Scientist: The target is tropomodulin from Nitzschia inconspicua, possibly a single domain.

Target sequence: MCQLLQQLESNDITSLTLEASPKEALEKKKSDELIDALSKNTSVTTLTLQKDFLACLRGDVRSQLMQTIAKLPSLQSVTLGNSLLLAPDLTNLVVSAKSLCTVTLDEICLQGEPALVQDLQVALASHGKLKSFTMNNCMASNQEVDMKALENVKLGSTCAGGDAAIDPAADVDTAHAA

Starting minibinder: NSEFERLKEEAEELMKEDPEMRDMFLRLEERYEIFKQLSDELADDILKRIRFLIQYFRKRRKNQ

A model of the two together, with the target as the first chain:
């Protein structure tokens, strides 16, 4: 942990993978130190949170971490695994991380009412740079959430006032690839 | 915990029918057994995920 914190603060790391087991659950102090170091980092482009890393965080700490990740200026690729995640936290990530190209969700339970998940779907569609959004073995907390629509969201298409404007067929990069 | 045992009973038929659901349930069960010794809050999060898993696969089965 100490060596990792130093590497983050000195911007010496571009690809970061974080893991934990349930028996190694992060202490509040250690998670605060990691969040602080991440908040100052400008070098991480690829972030993978795998195994029990997210699952071992309390919900408030997990949300704080998600908000910190959303502000990483160089973030291009993120993989989030094995957790409950709030739909608003993912929406904030997509809205705020302007360099984001790839999002992968592995075994995520997406928590939120249908309207909040629809906000995420809109954010994905309007990001502009996002090339890939992948969901593997994910589920929703609310039965009325349409996870298929979320999984099949069209990327690279900007529909300003998309709720008021029909997305023109001429600007559909994913459609021409099909 | 009696809630976990109720949920496991609810999940039995789904697990027999769907290997994906069974795999996901077994991973959550393993995490629950560990987390309940460490933190009630983390264990409760796992129970929530199990409840949502059951509801999700019941809905998916009906839609197929």
């Amino acid at each position: 942990m100490c060596q990792l914190l130093q590497q983050l603060e000195s911007n010496d790391i571009t690809s970061l993978t974080l893991e934990a087991s349930p028996k190694e659950a992060l202490e509040k102090k250690k998670s605060d130190e990691l969040i602080d170091a991440l908040s100052k980092n400008t070098s991480v482009t690829t972030l993978t949170l795998q195994k029990d890393f997210l699952a071992c965080l309390r919900g408030d700490v997990r949300s704080q971490l998600m908000q910190t990740i959303a502000k990483l200026p160089s973030l291009q690729s993120v993989t989030l695994g094995n957790s409950l995640l709030l739909a608003p936290d993912l929406t904030n990530l997509v809205v705020s991380a302007k360099s984001l190209c790839t999002v992968t969700l592995d075994e995520i339970c997406l928590q939120g009412e249908p309207a909040l998940v629809q906000d995420l779907q809109v954010a994905l569609a309007s990001h502009g740079k996002l090339k890939s959004f992948t969901m593997n073995n994910c589920m929703a907390s609310n039965q009325e959430v349409d996870m298929k629509a979320l999984e099949n969201v069209k990327l690279g298409s900007t529909c300003a006032g998309g709720d008021a404007a029909i997305d023109p067929a001429a600007d559909v990069d994913t459609a021409h690839a099909a | 915990n009696s809630e976990f045992e109720r949920l496991k009973e609810e999940a039995e038929e789904l697990m027999k029918e769907d290997p994906e659901m069974r795999d996901m349930f077994l991973r959550l069960e393993e995490r629950y057994e560990i987390f309940k010794q460490l933190s009630d809050e983390l264990a409760d999060d796992i129970l929530k995920r199990i409840r949502f898993l059951i509801q999700y696969f019941r809905k998916r089965r009906k839609n197929q």

All structures and binding effects here are computed estimates, with no experimental test behind them.

What does the binder substitution F35L do? F35, in helix 2, rests against the target's P22, A55 and C56.

Colleague: That mutant ranks lower. L35 reaches only P22, so the aromatic ring's breadth probably helps cover this nonpolar patch.

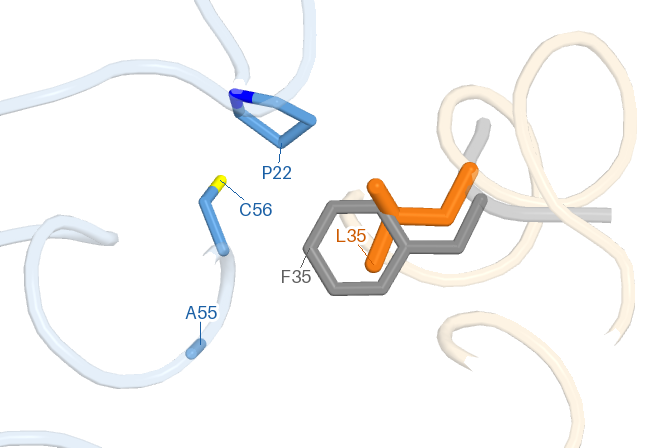
Binder substitution F35L near target P22, A55 and C56, with the old side chain gray, the new one orange and target residues blue. Each close-up shows one of several predicted models, with close polar atoms joined by dashes; a bond that most other predictions lack is treated as absent in the text.

Scientist: And R49I, in helix 3? The arginine hydrogen-bonds to target N82 and lies against S83 and L84.

Colleague: It falls far behind in the prediction, with no reliable placement on the target. Isoleucine's side chain cannot hydrogen-bond, which may matter in this sequence.

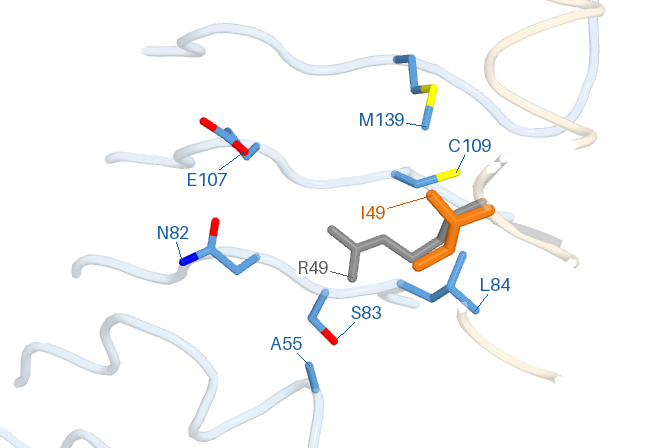
R49I beside target N82, S83 and L84.

Scientist: What about E17D, S39D and Q55R together? Only Q55 has a steady partner, target Q143.

Colleague: This is a better predicted binder and becomes the parent sequence. Loop residue D39 forms a salt bridge with target R58, R55 hydrogen-bonds to the target's S141 backbone, and D17 stays unengaged. Binder E41 also gains a bond to the target's G59 backbone. These polar links plausibly help, though their contributions cannot be separated.

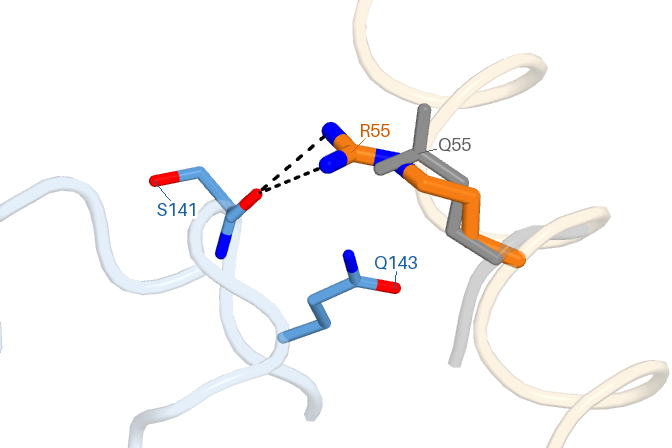
Q55R with target S141 and Q143.

Scientist: Suppose we combine F35V, D39E and F52M. F35 covers its nonpolar patch, D39 pairs with target R58, and F52 touches target L84, C109 and S141.

Colleague: The mutant ranks far lower. E39 keeps the bridge and M52 meets target C109 and M139 through S141, but V35 only grazes P22. Losing the ring at 35 is a likely contributor.

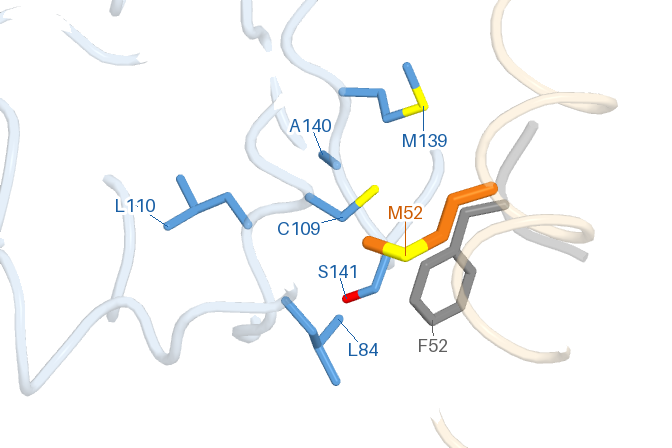
F52M among target L84, C109, M139 and S141.

Scientist: Binder M24 just brushes target N137 and M139. How does M24R fare?

Colleague: It comes out ahead in the prediction and is carried forward. R24 lies against N137 and hydrogen-bonds to its backbone, suggesting that a long donor suits this loop.

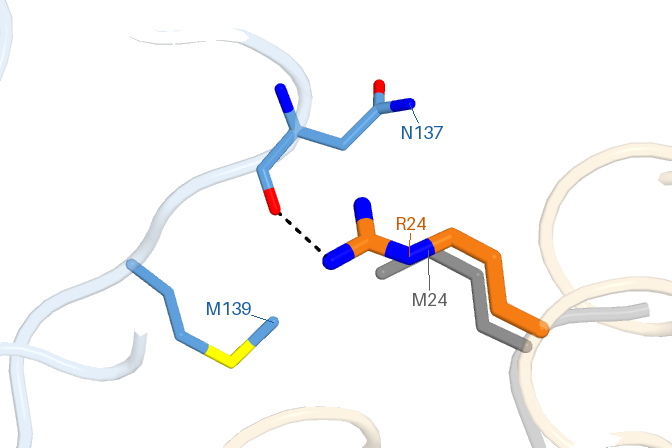
M24R near target N137 and M139.

Scientist: And E10L, K48E and R49I? E10 has no steady contact, K48 skims target L84, and R49 bonds to the target's N82 backbone.

Colleague: That is a much poorer predicted binder. L10 and E48 gain nothing, I49 retains only L84, and binder E41 loses its bond to target G59. The result resembles R49I alone, although the other substitutions could contribute.

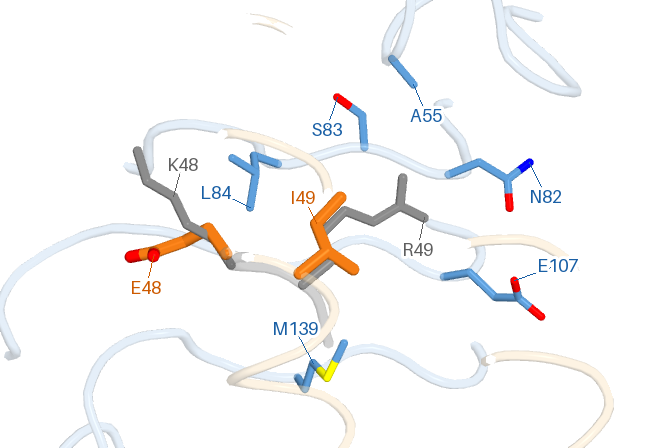
R49I and K48E beside target N82, S83 and L84.

Scientist: Binder R27 makes a salt bridge with target E107. What happens with R27K?

Colleague: The ranking is about level, and the parent sequence stays. The shorter lysine finds no lasting partner, so that bridge seems dispensable.

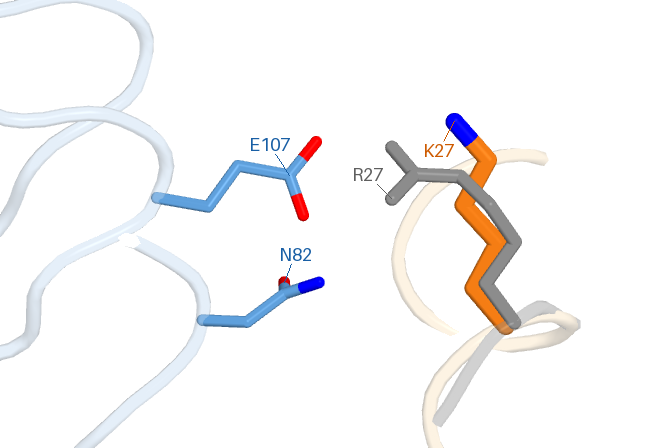
R27K near target N82 and E107.

Scientist: How about L38I, I46Q and K48E? L38 grazes target P22 and K23, I46 has no steady partner, and K48 brushes L84.

Colleague: They come out behind in the prediction. I38 skims target P22, Q46 skims A55, and E48 settles against L84. These small differences don't explain the drop.

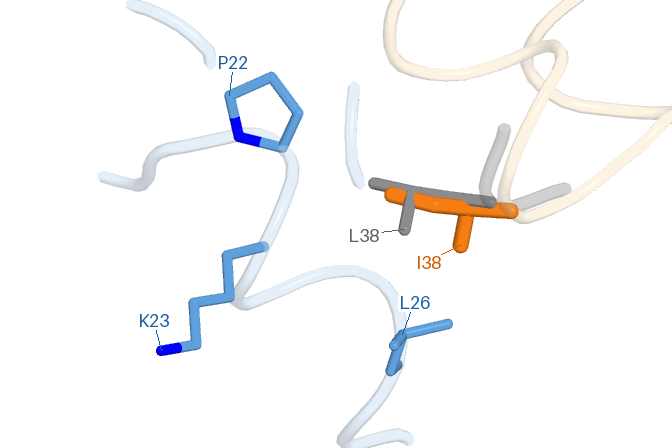
L38I by target P22, K23 and L26.

Scientist: Consider F35I, E41P and R49F. F35 covers the target's P22 patch, E41 engages R58 and the G59 backbone, and R49 spans N82 to L84.

Colleague: This mutant ranks much lower, and its position on the target is uncertain. Proline could disturb helix 3, and both the ring at 35 and the polar groups are gone, so no single cause stands out.

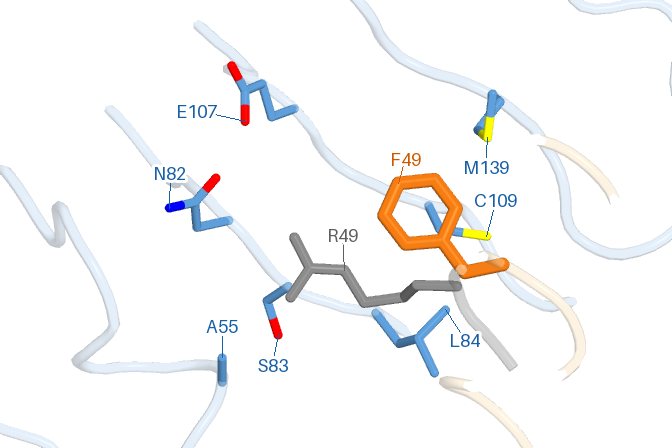
R49F with target N82, S83 and L84.

Scientist: What of N1S, F52A and Y56L? N1 has no steady contact, F52 touches target C109, M139 and S141, and Y56 leans on M139.

Colleague: The mutant ranks higher and becomes the parent sequence. S1 remains free, A52 touches target M139, and L56 barely reaches it. Binder R49 now contacts target C109, so removing bulk may let helix 3 settle better, though no substitution is isolated.

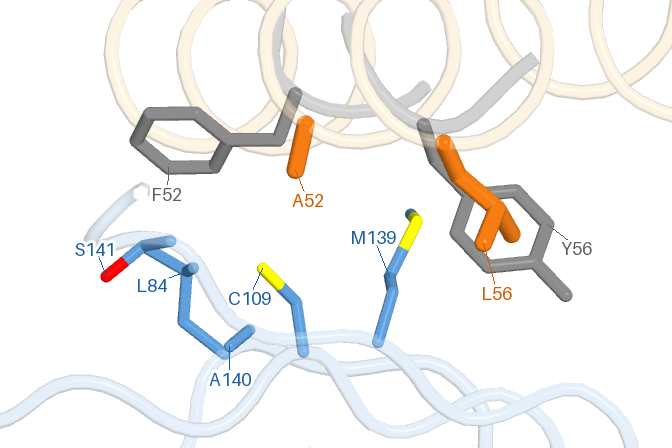
F52A and Y56L near target C109, M139 and S141.

Scientist: And R24Q, R31Y and D45V? R24 bonds to target N137, while R31 and D45 form salt bridges with target D52 and R62.

Colleague: Together they make a far poorer predicted binder. Y31 hydrogen-bonds to target D52 and N82, but Q24 merely grazes M139 and V45 keeps only L84. Binder R49 also loses target N82. Tyrosine's bonds apparently cannot offset the lost charge pairs and backbone bonds.

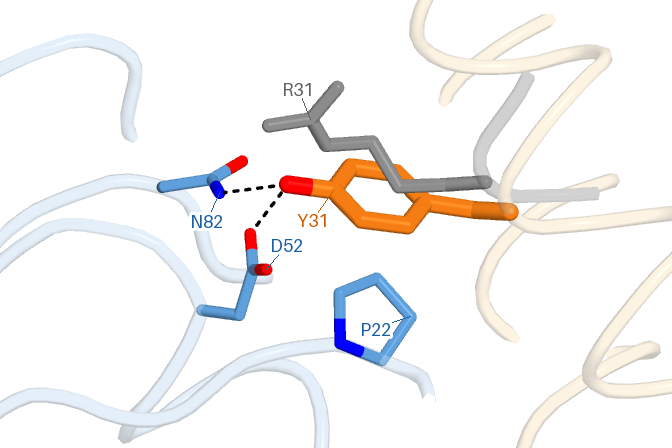
R31Y with target P22, D52 and N82.

Scientist: What do E41R, K48E and R49N do? E41 holds target R58 and G59, K48 touches L84, and R49 contacts N82 through L84 and C109.

Colleague: They land far behind in the prediction, with the binder sitting differently. N49 touches target A55 and bonds to the L84 backbone, which residue E48 hardly approaches. R41 has no steady contact, perhaps because target R58 repels it.

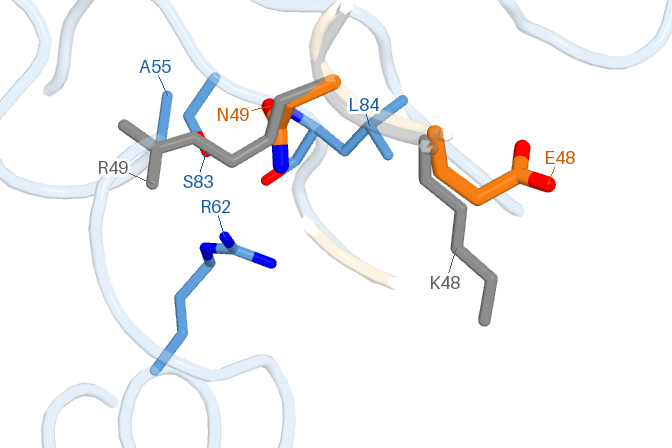
R49N and K48E near target A55, R62 and L84, with the old binder laid onto the new pose.

Scientist: And F35V, E41Y and L56Y? F35 sits on the target's P22 patch, E41 engages R58 and G59, and L56 skims M139.

Colleague: That combination ranks lower. Y56 regains packing on target M139, but V35 loses steady contact and Y41 rests on R58 without the salt bridge or G59 bond. Those losses probably outweigh the gain.

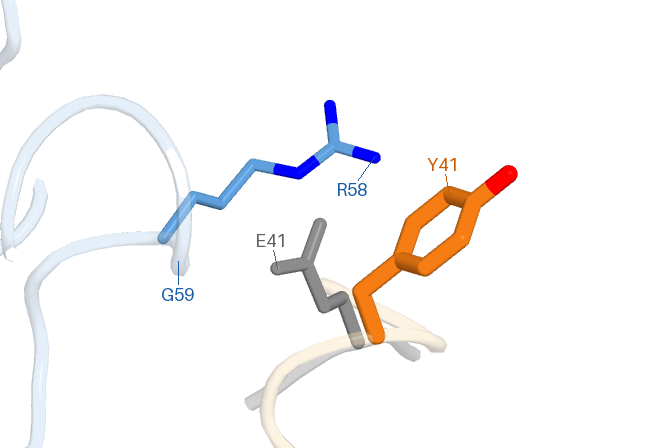
E41Y beside target R58 and G59.

Scientist: How do R31M, I34V and R49N compare? R31 pairs with target D52, I34 touches P22 and K23, and R49 bonds to N82.

Colleague: The mutant is a much poorer predicted binder, and it shifts. M31 meets target P22, A25 and C56, V34 grazes A25, and N49 again bonds to L84. Binder R24 leaves target N137 for D52, while binder E20 nears the like-charged target E107. R31's bridge may help keep the helix aligned.

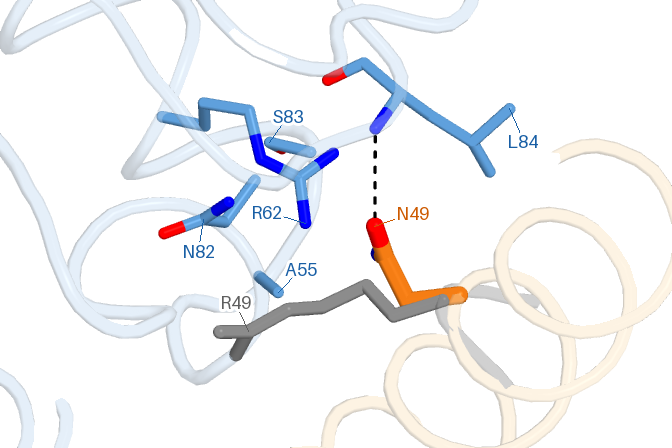
R49N near target A55, N82 and L84, with the old binder laid onto the new pose.

Scientist: What about R27K, R49I and I54V? R27 pairs with target E107, R49 bonds to N82, and I54 has no steady partner.

Colleague: It roughly ties in the prediction and is not adopted. K27 and V54 are unengaged, while I49 lies against target S83, L84 and C109. Binder R55 gains a bond to the target's A140 backbone, and L56 packs against M139. Those contacts may compensate, so the need for arginine at 49 seems to depend on the surrounding sequence.

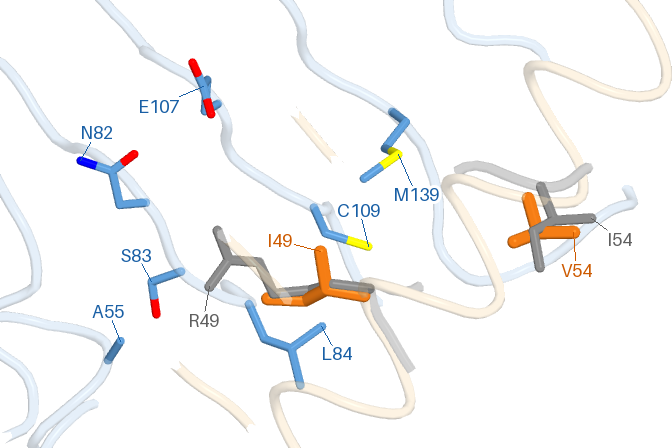
R49I and I54V near target S83, L84 and C109.

Scientist: And I34L, L42F and A52W? I34 touches target P22 and K23, L42 touches C56 and R58, and A52 touches M139.

Colleague: They rank far lower. F42 adds target L57 and W52 adds L84 and C109, but L34 loses P22 and the binder shifts. Binder R24 abandons target N137 and replaces R27 at target E107, which binder E20 also approaches. The extra bulk may push the helices out of place.

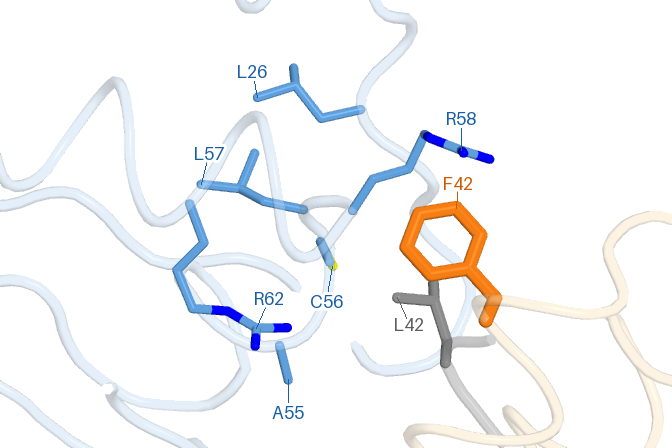
L42F among target C56, L57 and R58.

Scientist: Which design is best overall?

Colleague: The one carrying N1S, E17D, M24R, S39D, F52A, Q55R and Y56L. It ranks far above the start, with a confidently predicted interface.

Final sequence: SSEFERLKEEAEELMKDDPEMRDRFLRLEERYEIFKQLDDELADDILKRIRALIRLFRKRRKNQ

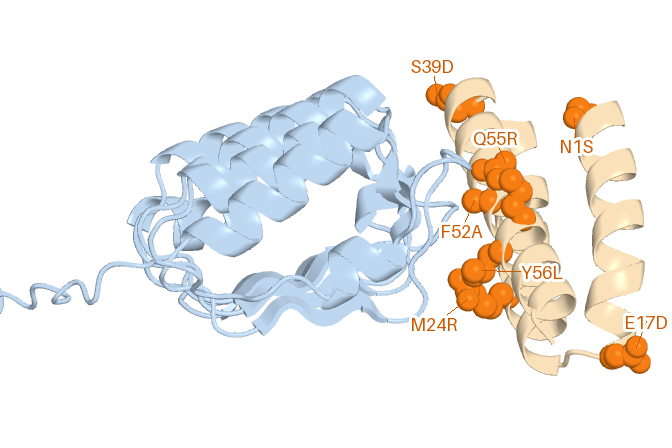
The final complex, target pale blue and binder pale orange, with side chains that differ from the start as orange spheres.

Scientist: So what does this target want from a binder?

Colleague: The predictions favor phenylalanine at binder position 35 over target P22, A55 and C56, flanked by I34 and L42. They favor acids at binder positions 39, 41 and 45, facing target R58 and R62. Arginines suit position 24 at the target's N137 backbone, 31 at D52, 49 at the N82 backbone and 55 at the S141 backbone, whereas 27 tolerates lysine. Near target M139, the best design uses compact nonpolar residues, A52 and L53.

The evidence is most direct for 24, 35 and 49, since the other preferences come from combined substitutions. The predictions argue against smaller aliphatic residues at 35, removing the charge pairs with target D52, R58 and R62, and adding bulk at 42 and 52 together. Replacing R49 is usually costly, with isoleucine tolerated in just one setting.